Designing a nanobody against elongation factor 1-beta

A leucine at the very end of the target chain marks one edge of this site, a stretch of β-sheet where hydrophobic side chains lie among charged ones. The target is elongation factor 1-beta from Thermoprotei, possibly a single domain of it.

Target sequence: MADVVAIVKIYPSEDVSDMESLILRISESLPNTYRIIANETIEIAYGYKALLLHIRFPENTEGGTEELESKILSVTGVSSVEIEAVSRVL

Starting nanobody: EVQLVESGGGLVQPGGSLRLSCAASGFTSVRYHLIGWVRRAPGKGEELVAYIITVVGYTDYADSVKGRFTISADISKNTAYLQMNSLRVEDTAVYYCAKNEMSPHDSDPHWGQGTLVTVSS

Computed backbone of the complex, before any changes:
Amino acid sequence: MADVVAIVKIYPSEDVSDMESLILRISESLPNTYRIIANETIEIAYGYKALLLHIRFPENTEGGTEELESKILSVTGVSSVEIEAVSRVL
Amino acid sequence: EVQLVESGGGLVQPGGSLRLSCAASGFTSVRYHLIGWVRRAPGKGEELVAYIITVVGYTDYADSVKGRFTISADISKNTAYLQMNSLRVEDTAVYYCAKNEMSPHDSDPHWGQGTLVTVSS
């Protein structure tokens, strides 16, 4: 019953000004096997911030992070998605 | 290679307290780490007791220890702590510290040698 935590970097589209609303939309798009356990913002250019999400999900998820990436990319306000790190939960 | 030095185990009566420590050797450039404890009791499988993700401070606990155990980390000392209060006989086990560096590359956790905790009258 091992889980994985992925750190997902999300580049918002130019019209996103409220990261909390974006996080909520992302949470709503994900099946309930995914749990957002932390979030951060990072500045990647002057005045432009990306969203980092720490997401816990089962290690045996088919395709690894493929579904997670696809679901997040489909959310209104998301321009692109990168997986920054993956770690098995002990 | 990273080494984990565990300490703090021993014999304690029910209701007592112990604090386990897990000091990691070396400096790492990896920003986020999963550090935690897994315990193994005779006749039982392994149980993930608690873990913490450094920097963001996320913690999680097995239901069997919630409210009694607290995990914490001192990043400056490369050390994690498991404060175990209200100990019960069923907490008797070998406790293994484990650490996984969160990086783009899939890797196995580093494990300590284990420390014995015995809860008995």

Every structure and every shift in binding here comes from computation, not measurement. Numbering runs sequentially along each chain, without an antibody scheme. Each round makes substitutions in the baseline, the best binder so far.

Round 1. Problem: Does Leu34Ile, in CDR1, improve complementarity with the target? Solution: No, predicted binding worsens sharply. Leucine rests against target Val89, while isoleucine reaches both Val89 and Leu90, so the contacts do not explain the loss.

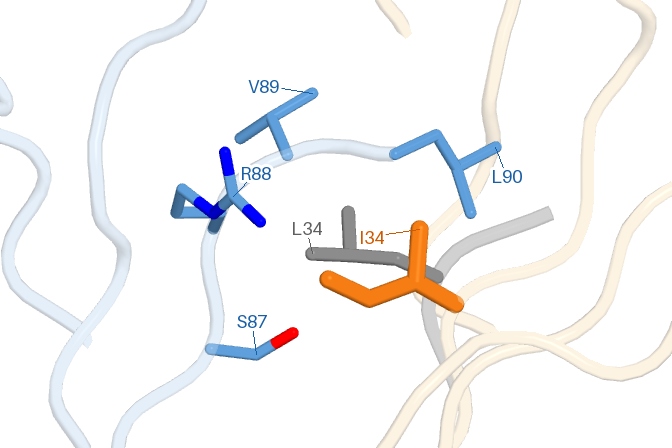
Leu34Ile near target Ser87, Arg88, Val89 and Leu90, with the old side chain gray, the new one orange and target residues blue. These views use one predicted model apiece and draw its polar contacts as dashes; the text follows the consensus of the predictions, so the two can differ.

Round 2. Problem: Does Asn100Thr, in CDR3, leave affinity unchanged? Solution: No, predicted affinity actually increases, and this becomes the baseline. Asparagine hydrogen-bonds to the target's Ser87 and Arg88 backbone, whereas threonine only grazes target Ser87 and Leu90. However, binder Pro104 now meets target Glu84, and binder Asp106 lies against target Arg88 and hydrogen-bonds to its backbone. A compact residue may let the loop settle better.

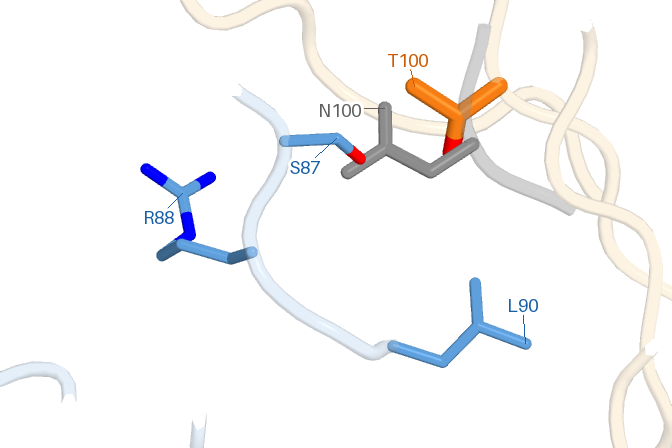
Asn100Thr beside target Ser87, Arg88 and Leu90.

Round 3. Problem: How would binding shift if this new baseline took on Leu34Ile? Solution: It is predicted to weaken greatly. Leucine now touches target Val89 and Leu90, and isoleucine keeps only Leu90. Binder Met102 gains target Ala85 and Val86, but the new contacts of binder Pro104 and Asp106 disappear. Both attempts suggest that branching near the backbone suits position 34 poorly.

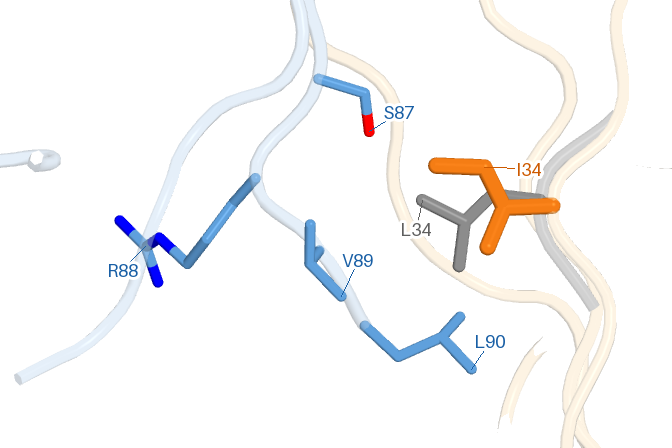
Leu34Ile beside target Ser87, Arg88, Val89 and Leu90.

Round 4. Problem: Does Ser103Gly, in CDR3, improve the fit? Solution: Yes, modelled binding improves, and the substitution is kept. Either residue makes a backbone-to-backbone hydrogen bond with target Val86. Binder Asp106 gains contact with target Ser87, while binder Pro104 eases off target Glu84. Glycine's flexibility may make the backbone pairing more comfortable.

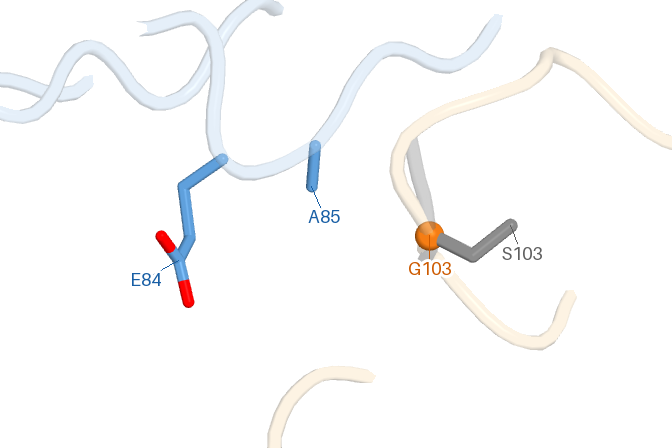
Ser103Gly near target Glu84 and Ala85.

Round 5. Problem: Does Tyr32Lys, in CDR1, leave affinity intact? Solution: No, predicted affinity drops steeply. Tyrosine lies against target Ile7, Glu40 and His54 and hydrogen-bonds to Glu40. Lysine forms a salt bridge with that glutamate and keeps His54, but loses Ile7. Among other shifts, binder Arg31 loses its own bridge to target Glu40, while binder Tyr58 and Asp60 pick up target Arg35. A charge apparently cannot replace the ring's broad surface.

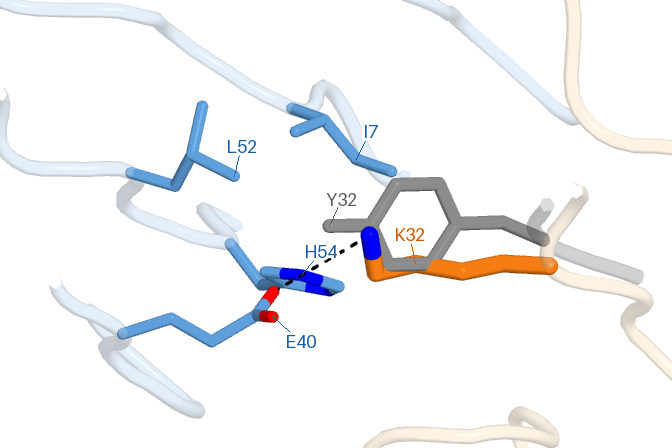
Tyr32Lys among target Ile7, Glu40, Leu52 and His54.

Round 6. Problem: How would binding respond to Pro104Phe, in CDR3? Solution: It is expected to weaken greatly. Proline only brushes target residues Ile83 through Val86. The variant has no reliable bound structure, so we can only infer that the loop needs proline's rigidity or lacks room for phenylalanine.

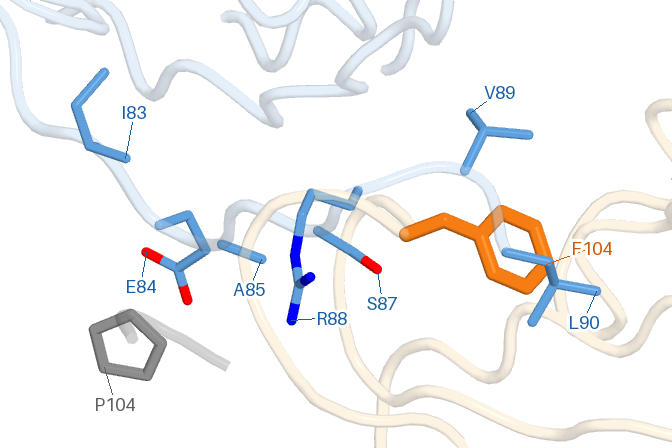
Pro104Phe, overlaid on the earlier pose, near target Ile83, Glu84 and Ala85.

Round 7. Problem: Does Ile53Phe/Thr100Trp, spanning CDR2 and CDR3, improve complementarity? Solution: No, computed binding is far worse. In the baseline, Ile53 sits against target Val5, and Thr100 skims target Ser87 and Leu90. The variant cannot be placed with confidence. Crowding is plausible, but neither substitution can be blamed individually.

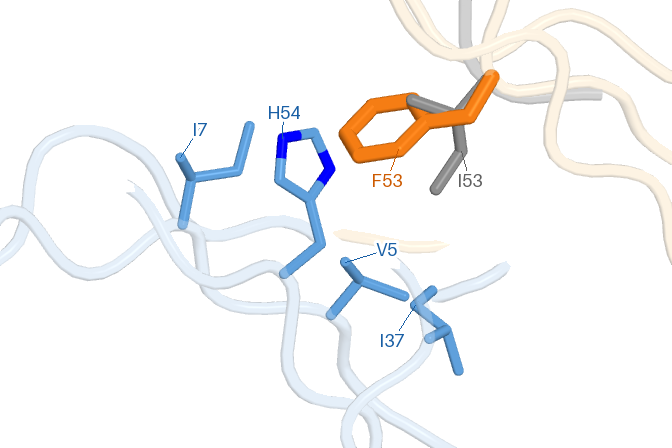
Ile53Phe, overlaid on the earlier pose, near target Val5, Ile7, Ile37 and His54.

Round 8. Problem: Does Thr100Tyr alone preserve affinity? Solution: No, predicted affinity falls sharply. Threonine's light touch on target Ser87 and Leu90 gives way to an uncertain binding arrangement. Sparse contact need not mean spare room, and this position probably cannot house an aromatic ring.

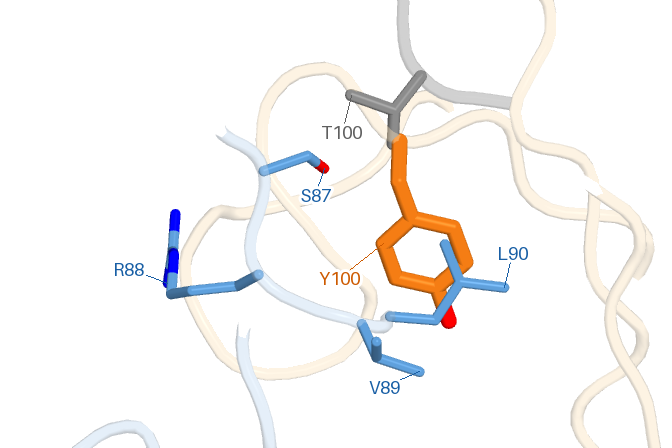
Thr100Tyr, overlaid on the earlier pose, near target Ser87 through Leu90.

Round 9. Problem: How would binding shift with Val55Asn, in CDR2? Solution: It would likely weaken, according to the prediction. Valine grazes target Glu40, asparagine finds no lasting partner, and binder Met102 loses target Ile7. The valine may support the interface indirectly.

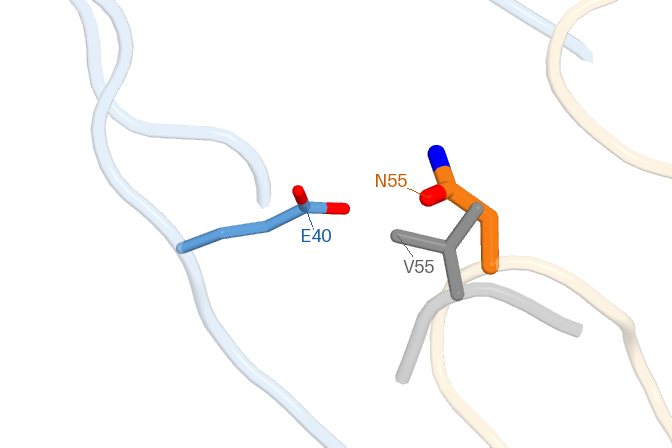
Val55Asn beside target Glu40.

Round 10. Problem: Does His105Glu/Asp106Pro, in CDR3, make a better match for the target? Solution: No, predicted binding worsens. Either residue at 105 merely brushes target Val86. Binder Asp106, however, contacts target Ser87 and Arg88, holding the latter by a salt bridge and a hydrogen bond to its backbone. Proline trades all this for contact with target Val86. That looks costly, although the pair alone cannot establish the cause.

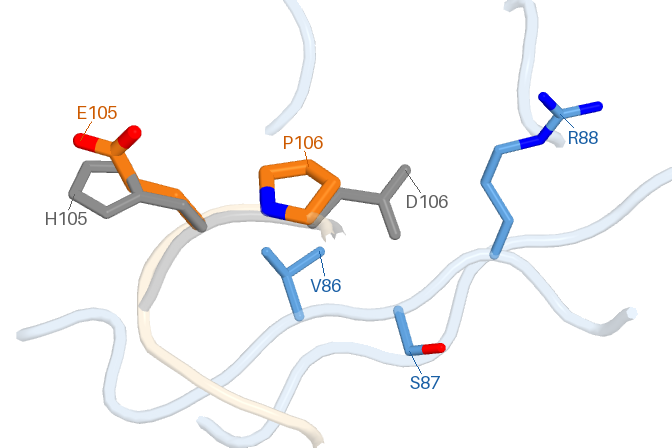
His105Glu/Asp106Pro beside target Val86, Ser87 and Arg88.

Round 11. Problem: Does Asp106Pro by itself leave affinity intact? Solution: No, computed affinity drops. Proline again exchanges target Ser87 and Arg88 for Val86. This substitution is thus enough to do harm, probably because proline offers arginine neither a negative charge nor a side-chain hydrogen bond.

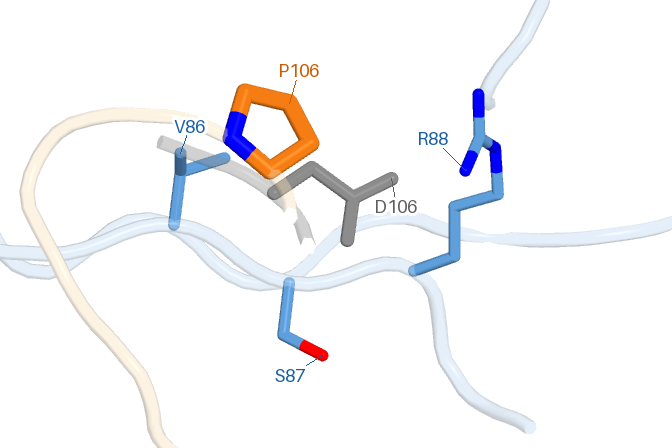
Asp106Pro beside target Val86, Ser87 and Arg88.

Round 12. Problem: What would happen to binding with Tyr32Arg? Solution: It is predicted to weaken. Arginine keeps tyrosine's contacts with target Ile7 and His54 and forms a salt bridge with Glu40. Yet binder Arg31 loses its bridge to that glutamate, and binder Asp106 loses target Ser87. Retaining target Ile7 may explain why arginine costs less than lysine, while both may compete with binder Arg31.

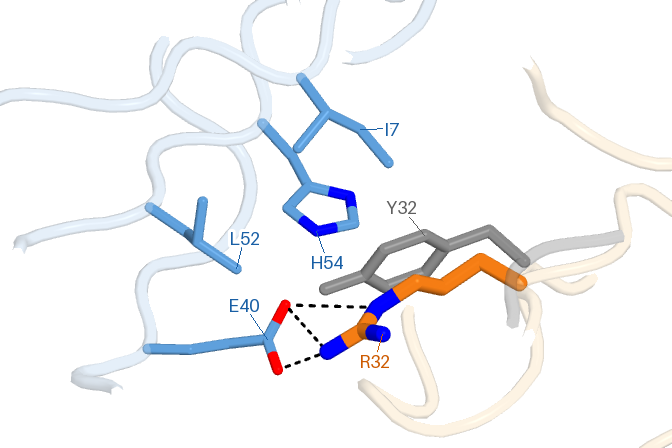
Tyr32Arg among target Ile7, Glu40, Leu52 and His54.

Round 13. Problem: Does Tyr51Ala/Val56Ile, in CDR2, improve the interface? Solution: No, modelled binding is much worse. Binder Tyr51 hydrogen-bonds to target Arg56 and touches Val89, while binder Val56 nestles against target Ala38, Glu40 and His54. No dependable pose emerges for the variant. Losing the ring, enlarging the valine or both could be responsible.

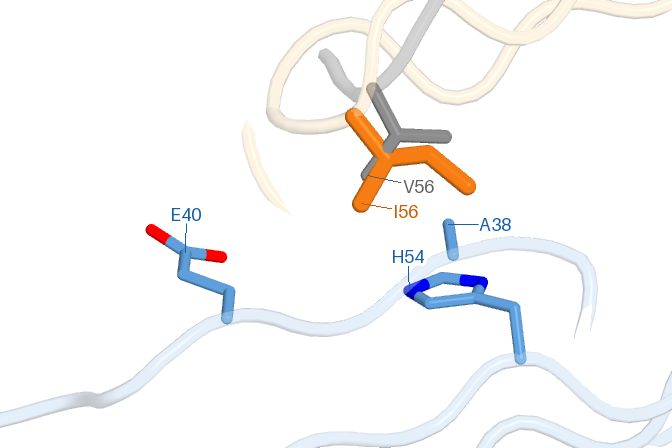
Val56Ile, overlaid on the earlier pose, near target Ala38, Glu40 and His54.

Round 14. Problem: Does Asp108Glu, in CDR3, leave affinity intact? Solution: Yes, predicted affinity is about the same, and the baseline keeps aspartate. Both acids form a salt bridge with target Arg88, although binder Asp106 loses target Ser87 in the variant. Charge seems to matter more here than length.

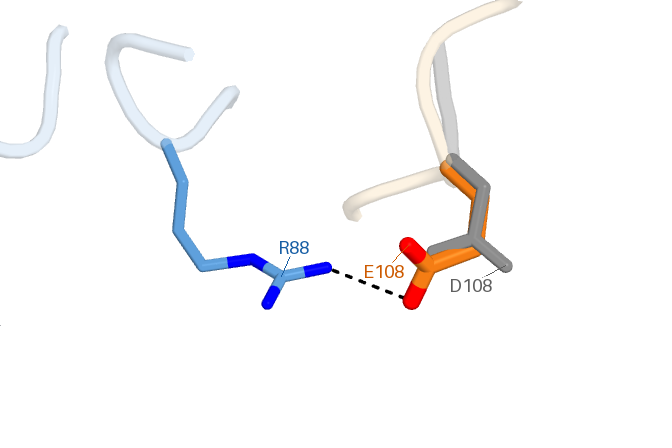
Asp108Glu beside target Arg88.

Round 15. Problem: How would binding shift if the binder took on Tyr51Trp/His105Glu? Solution: It is predicted to strengthen, and both substitutions enter the baseline. Tryptophan gives up tyrosine's hydrogen bond to target Arg56 but spreads across target Val5, Arg56 and Val89. Binder position 105 still only grazes target Val86. The wider ring is a plausible explanation, but neither substitution is tested alone.

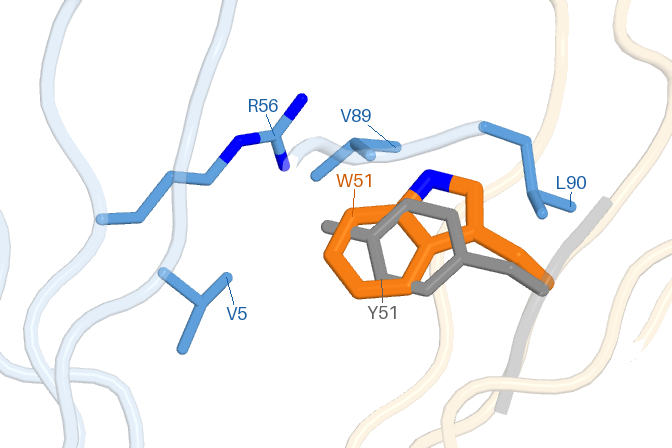
Tyr51Trp among target Val5, Arg56, Val89 and Leu90.

Round 16. Problem: Does Leu34Val/Gly103Trp, spanning CDR1 and CDR3, improve complementarity? Solution: No, predicted binding worsens greatly. Binder Leu34 covers target Val89 and Leu90, and binder Gly103 pairs with the backbone of target Val86. The variant's placement is too uncertain to show what survives. Valine branches near the backbone like isoleucine, and tryptophan adds bulk to the loop, so either could contribute.

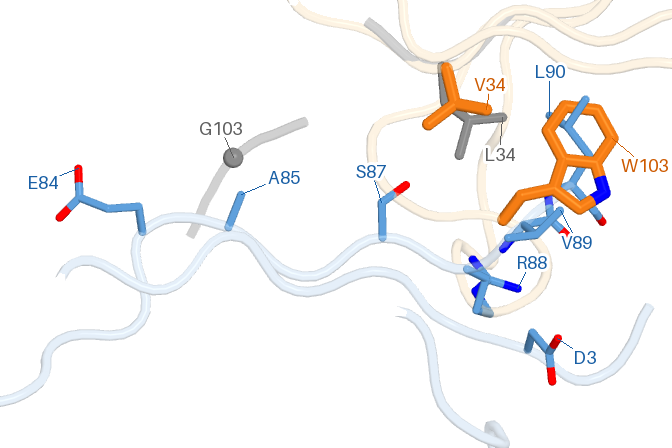
Leu34Val/Gly103Trp, overlaid on the earlier pose, near target Glu84, Ala85, Val89 and Leu90.

The best design overall carries Tyr51Trp/Asn100Thr/Ser103Gly/His105Glu and is predicted to bind far better than the starting nanobody.

Final sequence: EVQLVESGGGLVQPGGSLRLSCAASGFTSVRYHLIGWVRRAPGKGEELVAWIITVVGYTDYADSVKGRFTISADISKNTAYLQMNSLRVEDTAVYYCAKTEMGPEDSDPHWGQGTLVTVSS

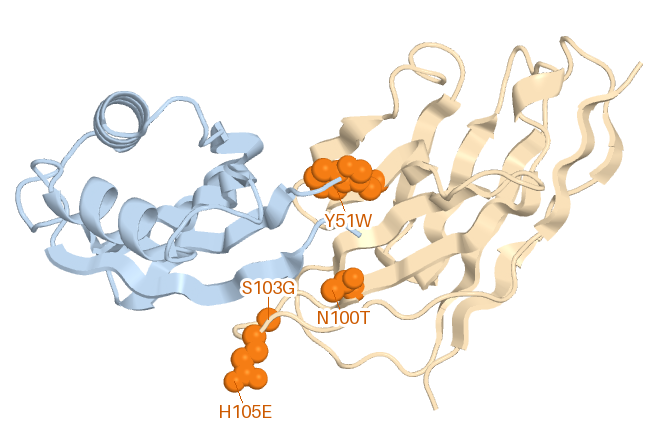
The final complex, with the target pale blue, the binder pale orange and side chains that differ from the start as orange spheres.

What, then, does this target want? The predictions favor broad rings over its sheet: binder Tyr32 against target Ile7, Glu40 and His54, and binder Trp51, introduced together with Glu105, against target Val5, Arg56 and Val89. They favor leucine at binder position 34, which joins Leu48, Ala98 and Pro109 around the target's terminal Leu90. Binder Ile53, Val56 and Met102 supply further nonpolar contact.

Around that core, the favored design pairs opposite charges: binder Asp106 and Asp108 with target Arg88, binder Asp60 with target Arg56, and binder Arg31 with target Glu40. Its CDR3 has a compact Thr100, a flexible Gly103 and a rigid Pro104, and either acid serves at 108.

In the binder, the predictions argue against a positive charge at 32, isoleucine at 34, asparagine at 55, aromatic bulk at 100 or 104, and proline at 106.